User: Which surface of this antitoxin from the Microgenomates group does the nanobody cover?

Target: MFNFPKTTTVREIQRNYKKIFEEVKRTKEPIVVMKNNKPDIAIVDIKKLEELEAIASANQGFLEYLQGKAKSYKSLAHIK

Starting nanobody: QVQLQESGGGLVQAGGSLRLSCAAAGRSIFGYWIGWFRQAPGKEREFVGTMLALINFTYYADSVKGRFIISRDNAKNTVYLQMNSLKPEDTAVYYCAAARRFSDDDDDYAYWGQGTQVTVSS

Folding the sequences together gives this model.
Amino acid sequence: MFNFPKTTTVREIQRNYKKIFEEVKRTKEPIVVMKNNKPDIAIVDIKKLEELEAIASANQGFLEYLQGKAKSYKSLAHIK
Amino acid sequence: QVQLQESGGGLVQAGGSLRLSCAAAGRSIFGYWIGWFRQAPGKEREFVGTMLALINFTYYADSVKGRFIISRDNAKNTVYLQMNSLKPEDTAVYYCAAARRFSDDDDDYAYWGQGTQVTVSS
Repeated sequence: MFNFPKTTTVREIQRNYKKIFEEVKRTKEPIVVMKNNKPDIAIVDIKKLEELEAIASANQGFLEYLQGKAKSYKSLAHIK
Repeated sequence: QVQLQESGGGLVQAGGSLRLSCAAAGRSIFGYWIGWFRQAPGKEREFVGTMLALINFTYYADSVKGRFIISRDNAKNTVYLQMNSLKPEDTAVYYCAAARRFSDDDDDYAYWGQGTQVTVSS
């Protein structure tokens, strides 16, 4: 998968934050603000953030479903 | 409380490739930075790279940049380490680990797998 540049710096924000915000909104890809060459802050479009939260909830729900299915199977085995 | 298990280690010739898996159970990987560390015999454990799984953001140690790729499979709750252009100095036990914040320091990772051996022969 080809990734668009996903990082920026405080200096770049100070120079042209409008371009950075427009890019985040247009691409729906988060941009990570680097400080001292390490990730510090993420700039995320609000609609994308809502989507990411929904994805995380679905993933966790699926894991819990599998865990509940295993418990039900063990319960049936115990009855026998 | 996330449980981690590495797999995919083995013997490979220099210049070759290998993909490691870090399967997570108990909790979604989306709550964590999933990091890869390695430890060669007689050396300290060293940071390889880490991923914030929720936004698919990756960060690598300089020694592996351009050769190693961290990726994820949401449906399998699994993070991968694709290792390309392998060198004998990449020989180590590889561990995956989970932290709640960005770090390249193994002390900040609370949950660890048991490790998988990677051996790169010349």

Expert: It covers a helical face and a neighboring patch of strands and loops. Both chains are numbered sequentially, with no antibody numbering scheme. The binder's CDR1 lies along the target's helix from Ile55 to Gln60. CDR2 reaches from the target's Leu52 to the patch around Val32 and Pro39, and CDR3 meets the target's Lys38 and Pro39. All structures and binding effects here are computed, not measured in a laboratory.

User: What does S28T/L54M do to the binder?

Expert: Computed binding goes up. In CDR1, Thr28 gives up serine's hydrogen bond to the target's Asn59 and rests against that residue instead, keeping the backbone hydrogen bond to Gln60. The binder's Gly26 gains a backbone hydrogen bond to Gln60 too, while its Phe30 loses touch with Asn59. In CDR2, Met54 meets the target's Leu52 as leucine does. The added methyl and the more flexible methionine may fit the helix better, but their effects cannot be separated. This becomes the best design so far.

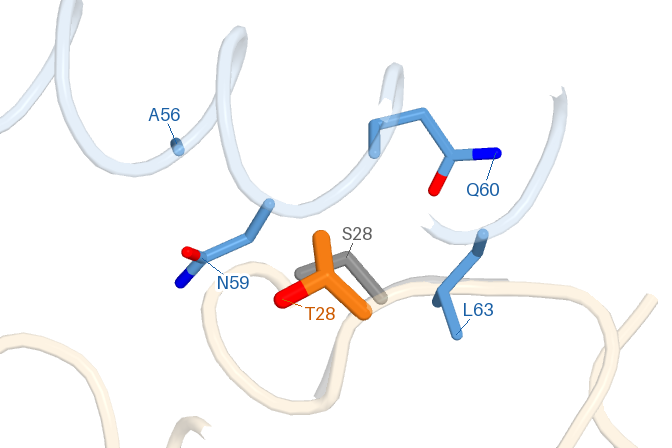
S28T near the target's Asn59 and Gln60, with the old side chain gray, the new one orange and target residues blue. Here and below, any dashes link polar atoms that lie close in one sampled model; the discussion ignores those that don't recur across predictions.

User: What about adding T58P/A99I?

Expert: The candidate ranks far lower, and no reliable binding pose emerges. Neither the binder's Thr58 in CDR2 nor its Ala99 in CDR3 has a lasting target contact beforehand. The cause may lie in the shape of the loops, though either mutation could be responsible.

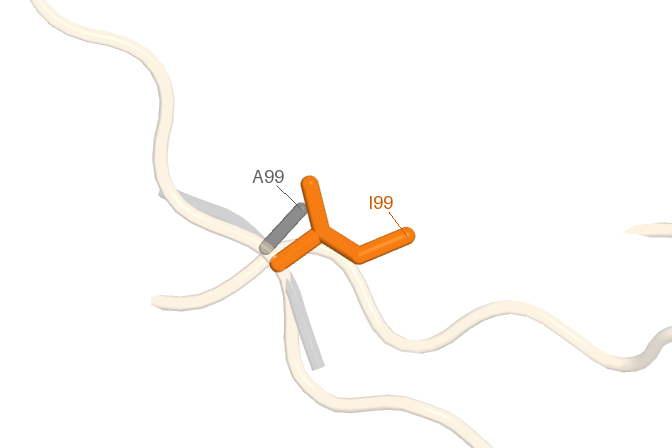
A99I overlaid on the earlier design's pose, with no target residue close enough to draw.

User: How does R27Q/D104F fare?

Expert: It is predicted to be strongly deleterious, and the complex cannot be placed with confidence. The binder's Arg27 in CDR1 only grazes the target's Gln60 and Leu63, whereas Asp104 in CDR3 forms a salt bridge with the target's Lys38. Phenylalanine cannot pair with that charge, which makes it the likelier culprit, although both positions change together.

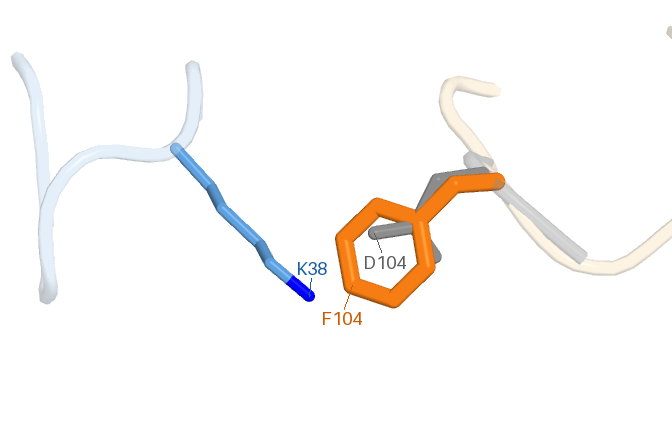
D104F overlaid on the earlier design's pose, beside the target's Lys38.

User: And A99I alone?

Expert: Computed binding drops sharply, again without a dependable pose, so this mutation is enough to account for the T58P/A99I result. The binder's Ala99 makes no steady contact with the target. Perhaps a bulky, branched side chain at the base of CDR3 displaces the loop.

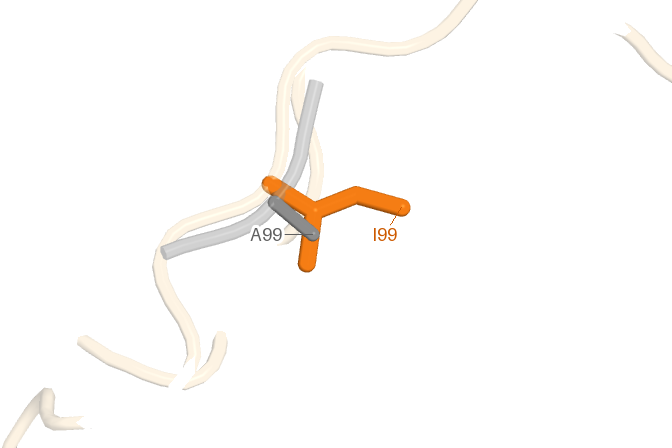
A99I placed on the earlier design's pose, with no target residue within drawing range.

User: What happens with F102W?

Expert: It is predicted to be neutral. Tryptophan at this CDR3 position lies against the target's Lys38 and Pro39, just as phenylalanine does. Either ring can cover a proline and the hydrocarbon part of a lysine, and the larger one finds no new partner. Phe102 stays.

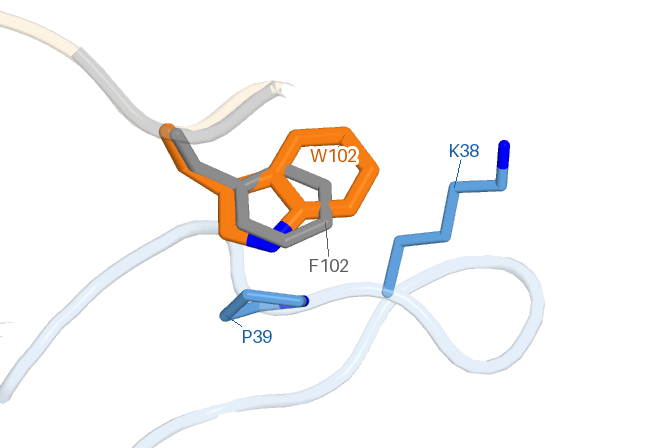
F102W beside the target's Lys38 and Pro39.

User: What does D104T do?

Expert: The candidate is predicted to bind far more weakly, with no well-defined pose. Threonine is small and polar but uncharged, so it cannot keep the binder's salt bridge to the target's Lys38. Together with the phenylalanine variant, this suggests that the negative charge matters.

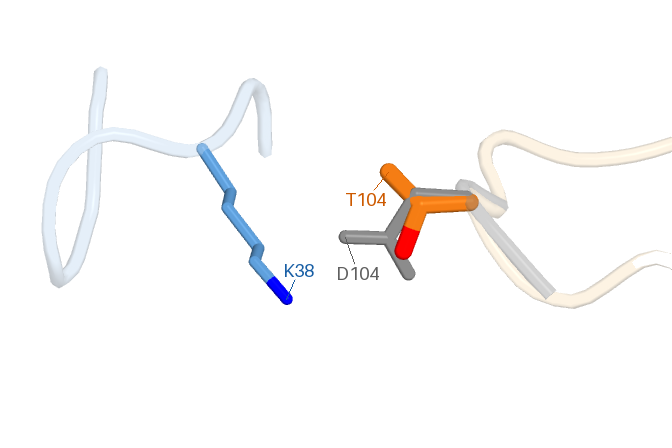
D104T overlaid on the earlier design's pose, near the target's Lys38.

User: How about F30W/F102Y?

Expert: Computed binding falls steeply, and the pose becomes uncertain. The binder's Phe30 sits on the target's Ile55 and Ala56, where tryptophan may be too large. Tyrosine at binder position 102 adds a hydroxyl to the ring that covers the target's Lys38 and Pro39. That position accepts tryptophan, which casts suspicion on F30W without clearing F102Y.

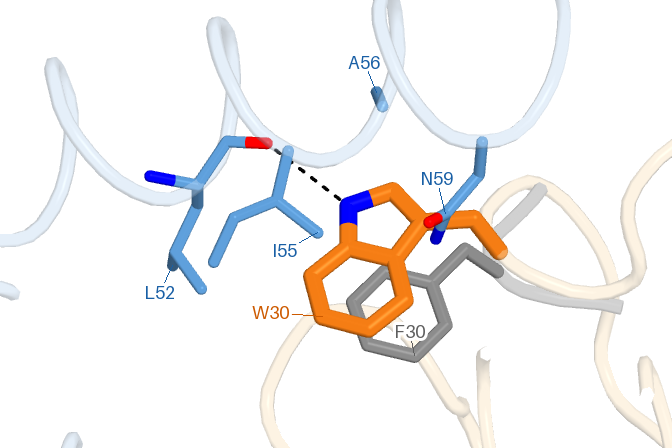
F30W among the target's Leu52, Ile55, Ala56 and Asn59.

User: What is the result of T28S/M54I?

Expert: It ranks lower. The binder's Ser28 keeps threonine's contacts with the target's Asn59 and Gln60, including the backbone hydrogen bond, and Ile54 still meets the target's Leu52. With the partners unchanged, the contacts do not explain the decline. Thr28 and Met54 remain.

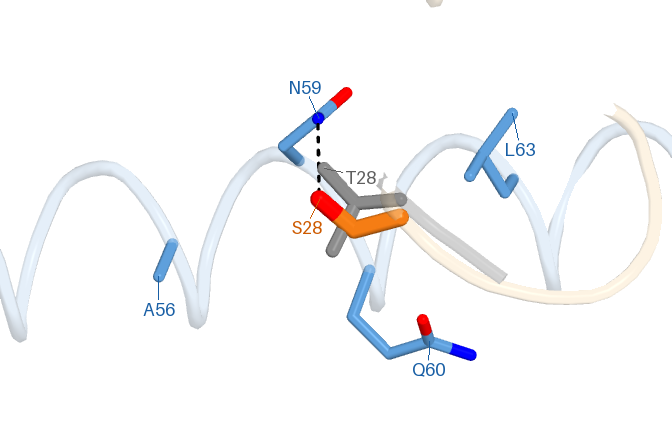
T28S beside the target's Ala56, Asn59, Gln60 and Leu63.

User: What about F57Y?

Expert: The prediction is strongly deleterious, and no convincing pose remains. In the best design so far, Phe57 of CDR2 nestles among the target's Pro5, Val32 and Pro39. Tyrosine adds only a hydroxyl, but this nonpolar site probably offers it neither room nor a hydrogen-bond partner.

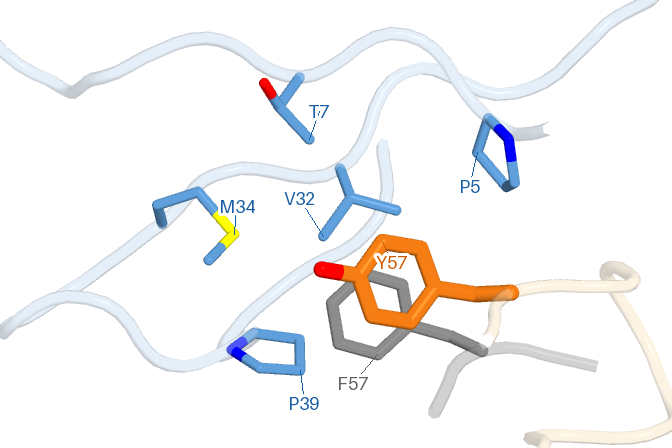
F57Y among the target's Pro5, Thr7, Val32, Met34 and Pro39.

User: And T58P alone?

Expert: This candidate is predicted to bind more tightly. The binder's Thr58 has no lasting target contact, but Pro58 lies against the target's Phe4, and the framework's Ile69 now reaches Phe4 as well. Proline rings pair well with aromatic rings, and the stiffer backbone may also steady CDR2. A99I evidently masks this benefit in the double mutant. The best design so far now carries S28T/L54M/T58P.

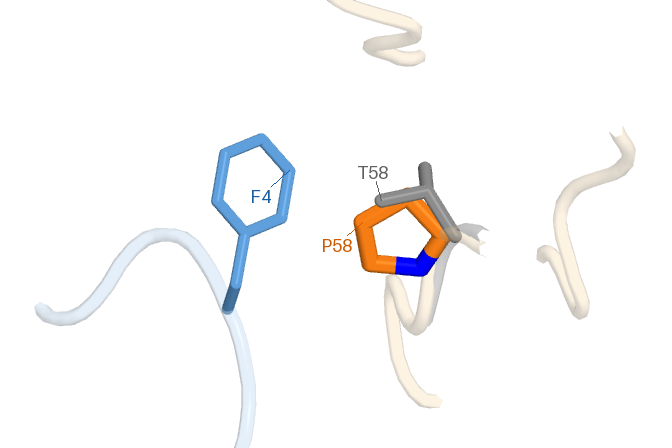
T58P next to the target's Phe4.

User: From there, what does R27N/M54L do?

Expert: Computed binding goes down. The binder's Asn27 only brushes the target's Gln60 and Leu63, like arginine, and Leu54 still meets the target's Leu52. Elsewhere, the binder's Gly26 loses its backbone hydrogen bond to Gln60, and contact with the target's Asn59 passes from Thr28 to Phe30. This looks like a less favorable seating of CDR1, but either mutation could cause it.

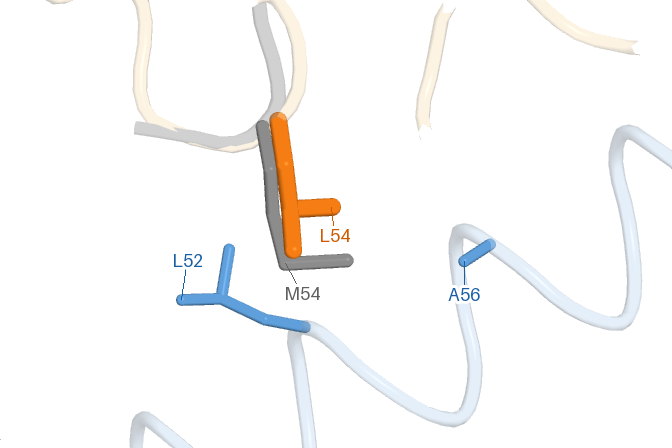
M54L near the target's Leu52 and Ala56.

User: How does F57M compare?

Expert: It ranks lower. By now the binder's Phe57 touches the target's Thr7 as well as Pro5, Val32 and Pro39. Methionine keeps the nonpolar partners but misses Thr7, and the binder's Ile69 loses the target's Phe4. A slim, flexible chain seems to fill this site less well than a ring.

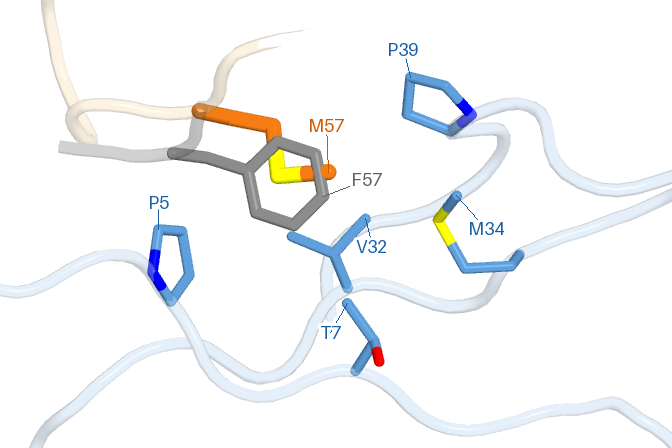
F57M surrounded by the target's Pro5, Thr7, Val32, Met34 and Pro39.

User: What comes of F30I/N56Q?

Expert: Predicted binding is much weaker. In CDR1, Ile30 holds on to the target's Ala56 but no longer reaches the target's Ile55. In CDR2, Asn56 rests on the target's Phe4, whereas the longer glutamine only skims Phe4 and Pro5. Both loops lose packing, so either mutation or both may contribute.

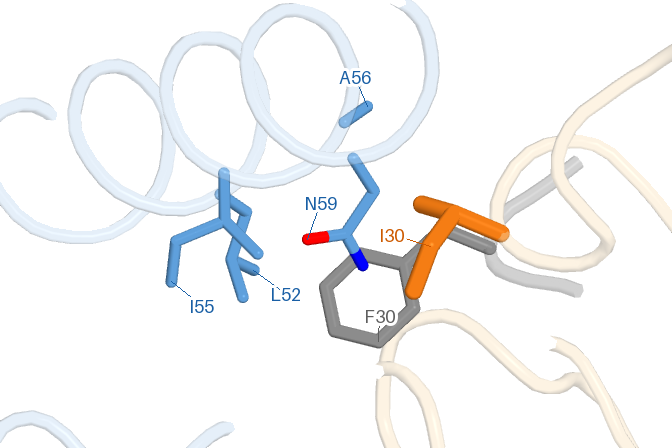
F30I near the target's Leu52, Ile55, Ala56 and Asn59.

User: What about F57L?

Expert: It is predicted to be deleterious. Like methionine, leucine at binder position 57 keeps the target's Pro5, Val32 and Pro39 and loses Thr7. Being hydrophobic is apparently not enough, and the reach and flat shape of phenylalanine seem to count too.

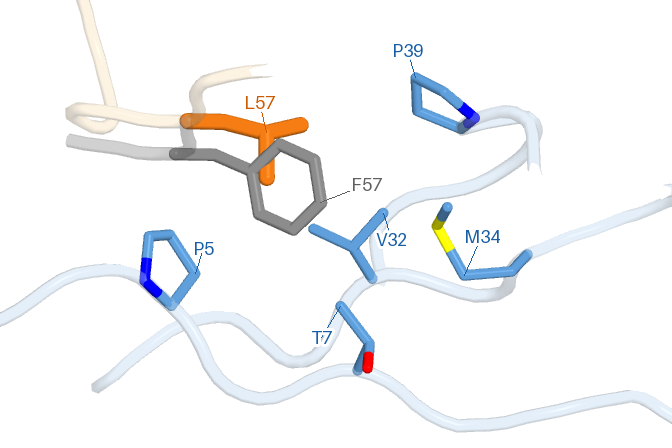
F57L among the target's Pro5, Thr7, Val32, Met34 and Pro39.

User: What does M54Y do?

Expert: Computed binding goes down. The binder's Tyr54 keeps methionine's contact with the target's Leu52, adds one with Leu49 and forms a hydrogen bond to Glu53. These gains do not explain the outcome, and they show that extra contacts need not improve a design. Met54 stays.

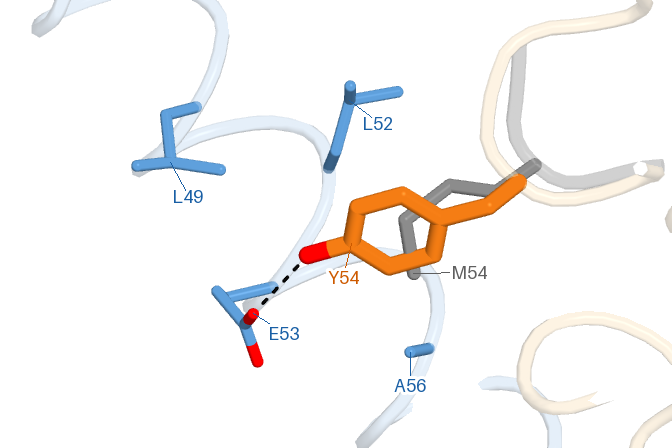
M54Y beside the target's Leu49, Leu52, Glu53 and Ala56.

User: And F57P?

Expert: The candidate ranks far lower and has no trustworthy pose. Proline removes the binder's aromatic ring from the site formed by the target's Pro5, Thr7, Val32 and Pro39. It also constrains the backbone right beside the binder's Pro58, which could distort CDR2.

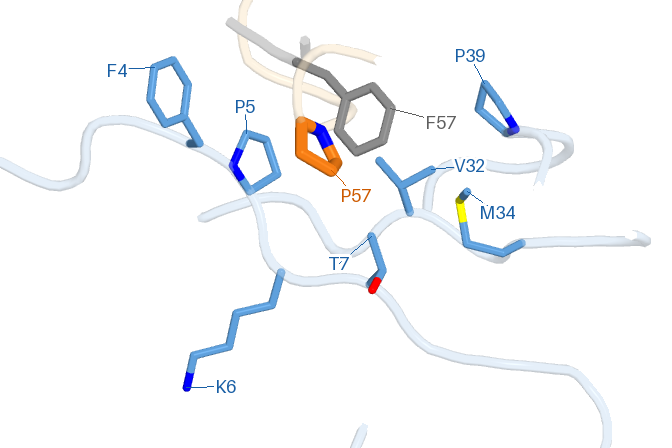
F57P overlaid on the earlier design's pose, near the target's Phe4, Pro5, Thr7, Val32 and Pro39.

User: How does Y59H fare?

Expert: It is predicted to bind much more weakly. Tyr59 in CDR2 lies across the target's Lys38 and Pro39, while histidine retains only Pro39. The binder's Ile69 also loses the target's Phe4. The smaller, more polar ring probably covers too little of this loop.

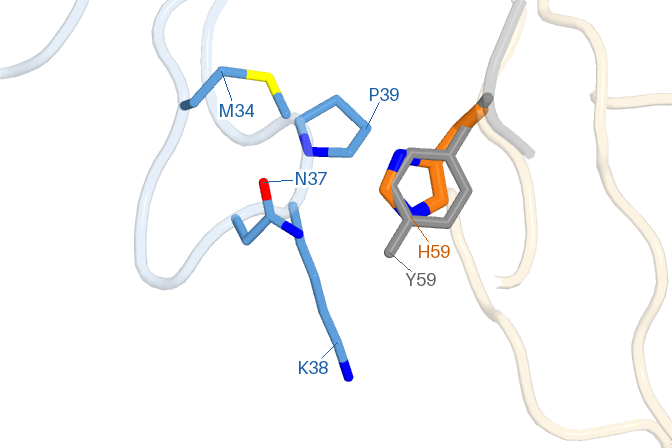
Y59H near the target's Met34, Asn37, Lys38 and Pro39.

User: What is the effect of D107S/A110D?

Expert: Computed binding is essentially unchanged. Neither CDR3 position has a steady target contact before or after, so the pair probably just moves a negative charge along a part of the loop away from the interface. It is not carried forward.

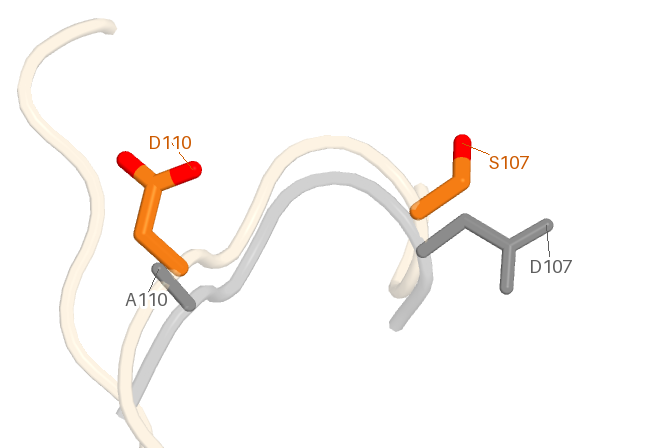
D107S/A110D, with no target residue near enough to draw.

User: What happens with F30W/F57Y?

Expert: The pair is predicted to be strongly deleterious, leaving the pose unresolved. It enlarges the binder ring that rests on the target's Ile55 and Ala56, and puts a hydroxyl into the site around the target's Val32 and Pro39. F57Y alone has the same effect on an earlier design, so this says little about F30W itself.

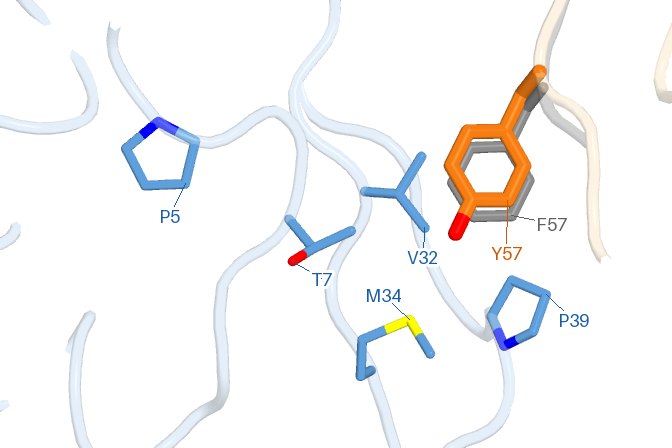
F57Y beside the target's Pro5, Thr7, Val32, Met34 and Pro39.

User: Which design is best overall?

Expert: The one carrying S28T/L54M/T58P. It ranks far higher than the starting nanobody, although its modelled interface is only moderately confident.

Final nanobody: QVQLQESGGGLVQAGGSLRLSCAAAGRTIFGYWIGWFRQAPGKEREFVGTMLAMINFPYYADSVKGRFIISRDNAKNTVYLQMNSLKPEDTAVYYCAAARRFSDDDDDYAYWGQGTQVTVSS

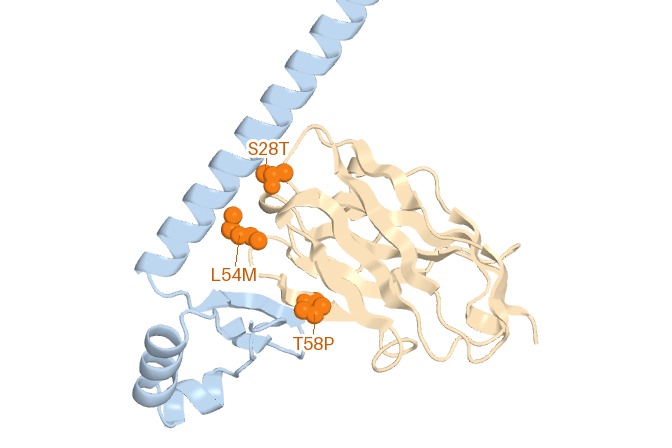
The whole final complex, with the target pale blue, the binder pale orange and the side chains that differ from the start as orange spheres.

User: So what does this target want from a binder?

Expert: The predictions favor well-fitted nonpolar packing alongside a charge pair. On the strands and loops, they favor phenylalanine at binder position 57 against the target's Pro5, Thr7, Val32 and Pro39, and proline at 58 against the target's Phe4, which the binder's Asn56 and Ile69 also touch. The target's Lys38 and Pro39 suit tyrosine at binder position 59 and phenylalanine or tryptophan at 102, with aspartate at 104 balancing the lysine's charge.

Along the helix, the favored binder has Thr28 against the target's Asn59 and Gln60, backbone hydrogen bonds from Gly26 and Thr28 to Gln60, Phe30 on the target's Ile55 and Ala56, and Met54 on the target's Leu52. The support for Thr28 and Phe30 is less direct, since they only ever change along with other positions.

In the binder, the predictions argue against losing the charge at 104, replacing Phe57 even with tyrosine, shrinking Tyr59 to histidine, and putting tyrosine at 54. They also disfavor isoleucine at 99, where a small side chain seems to matter even without touching the target.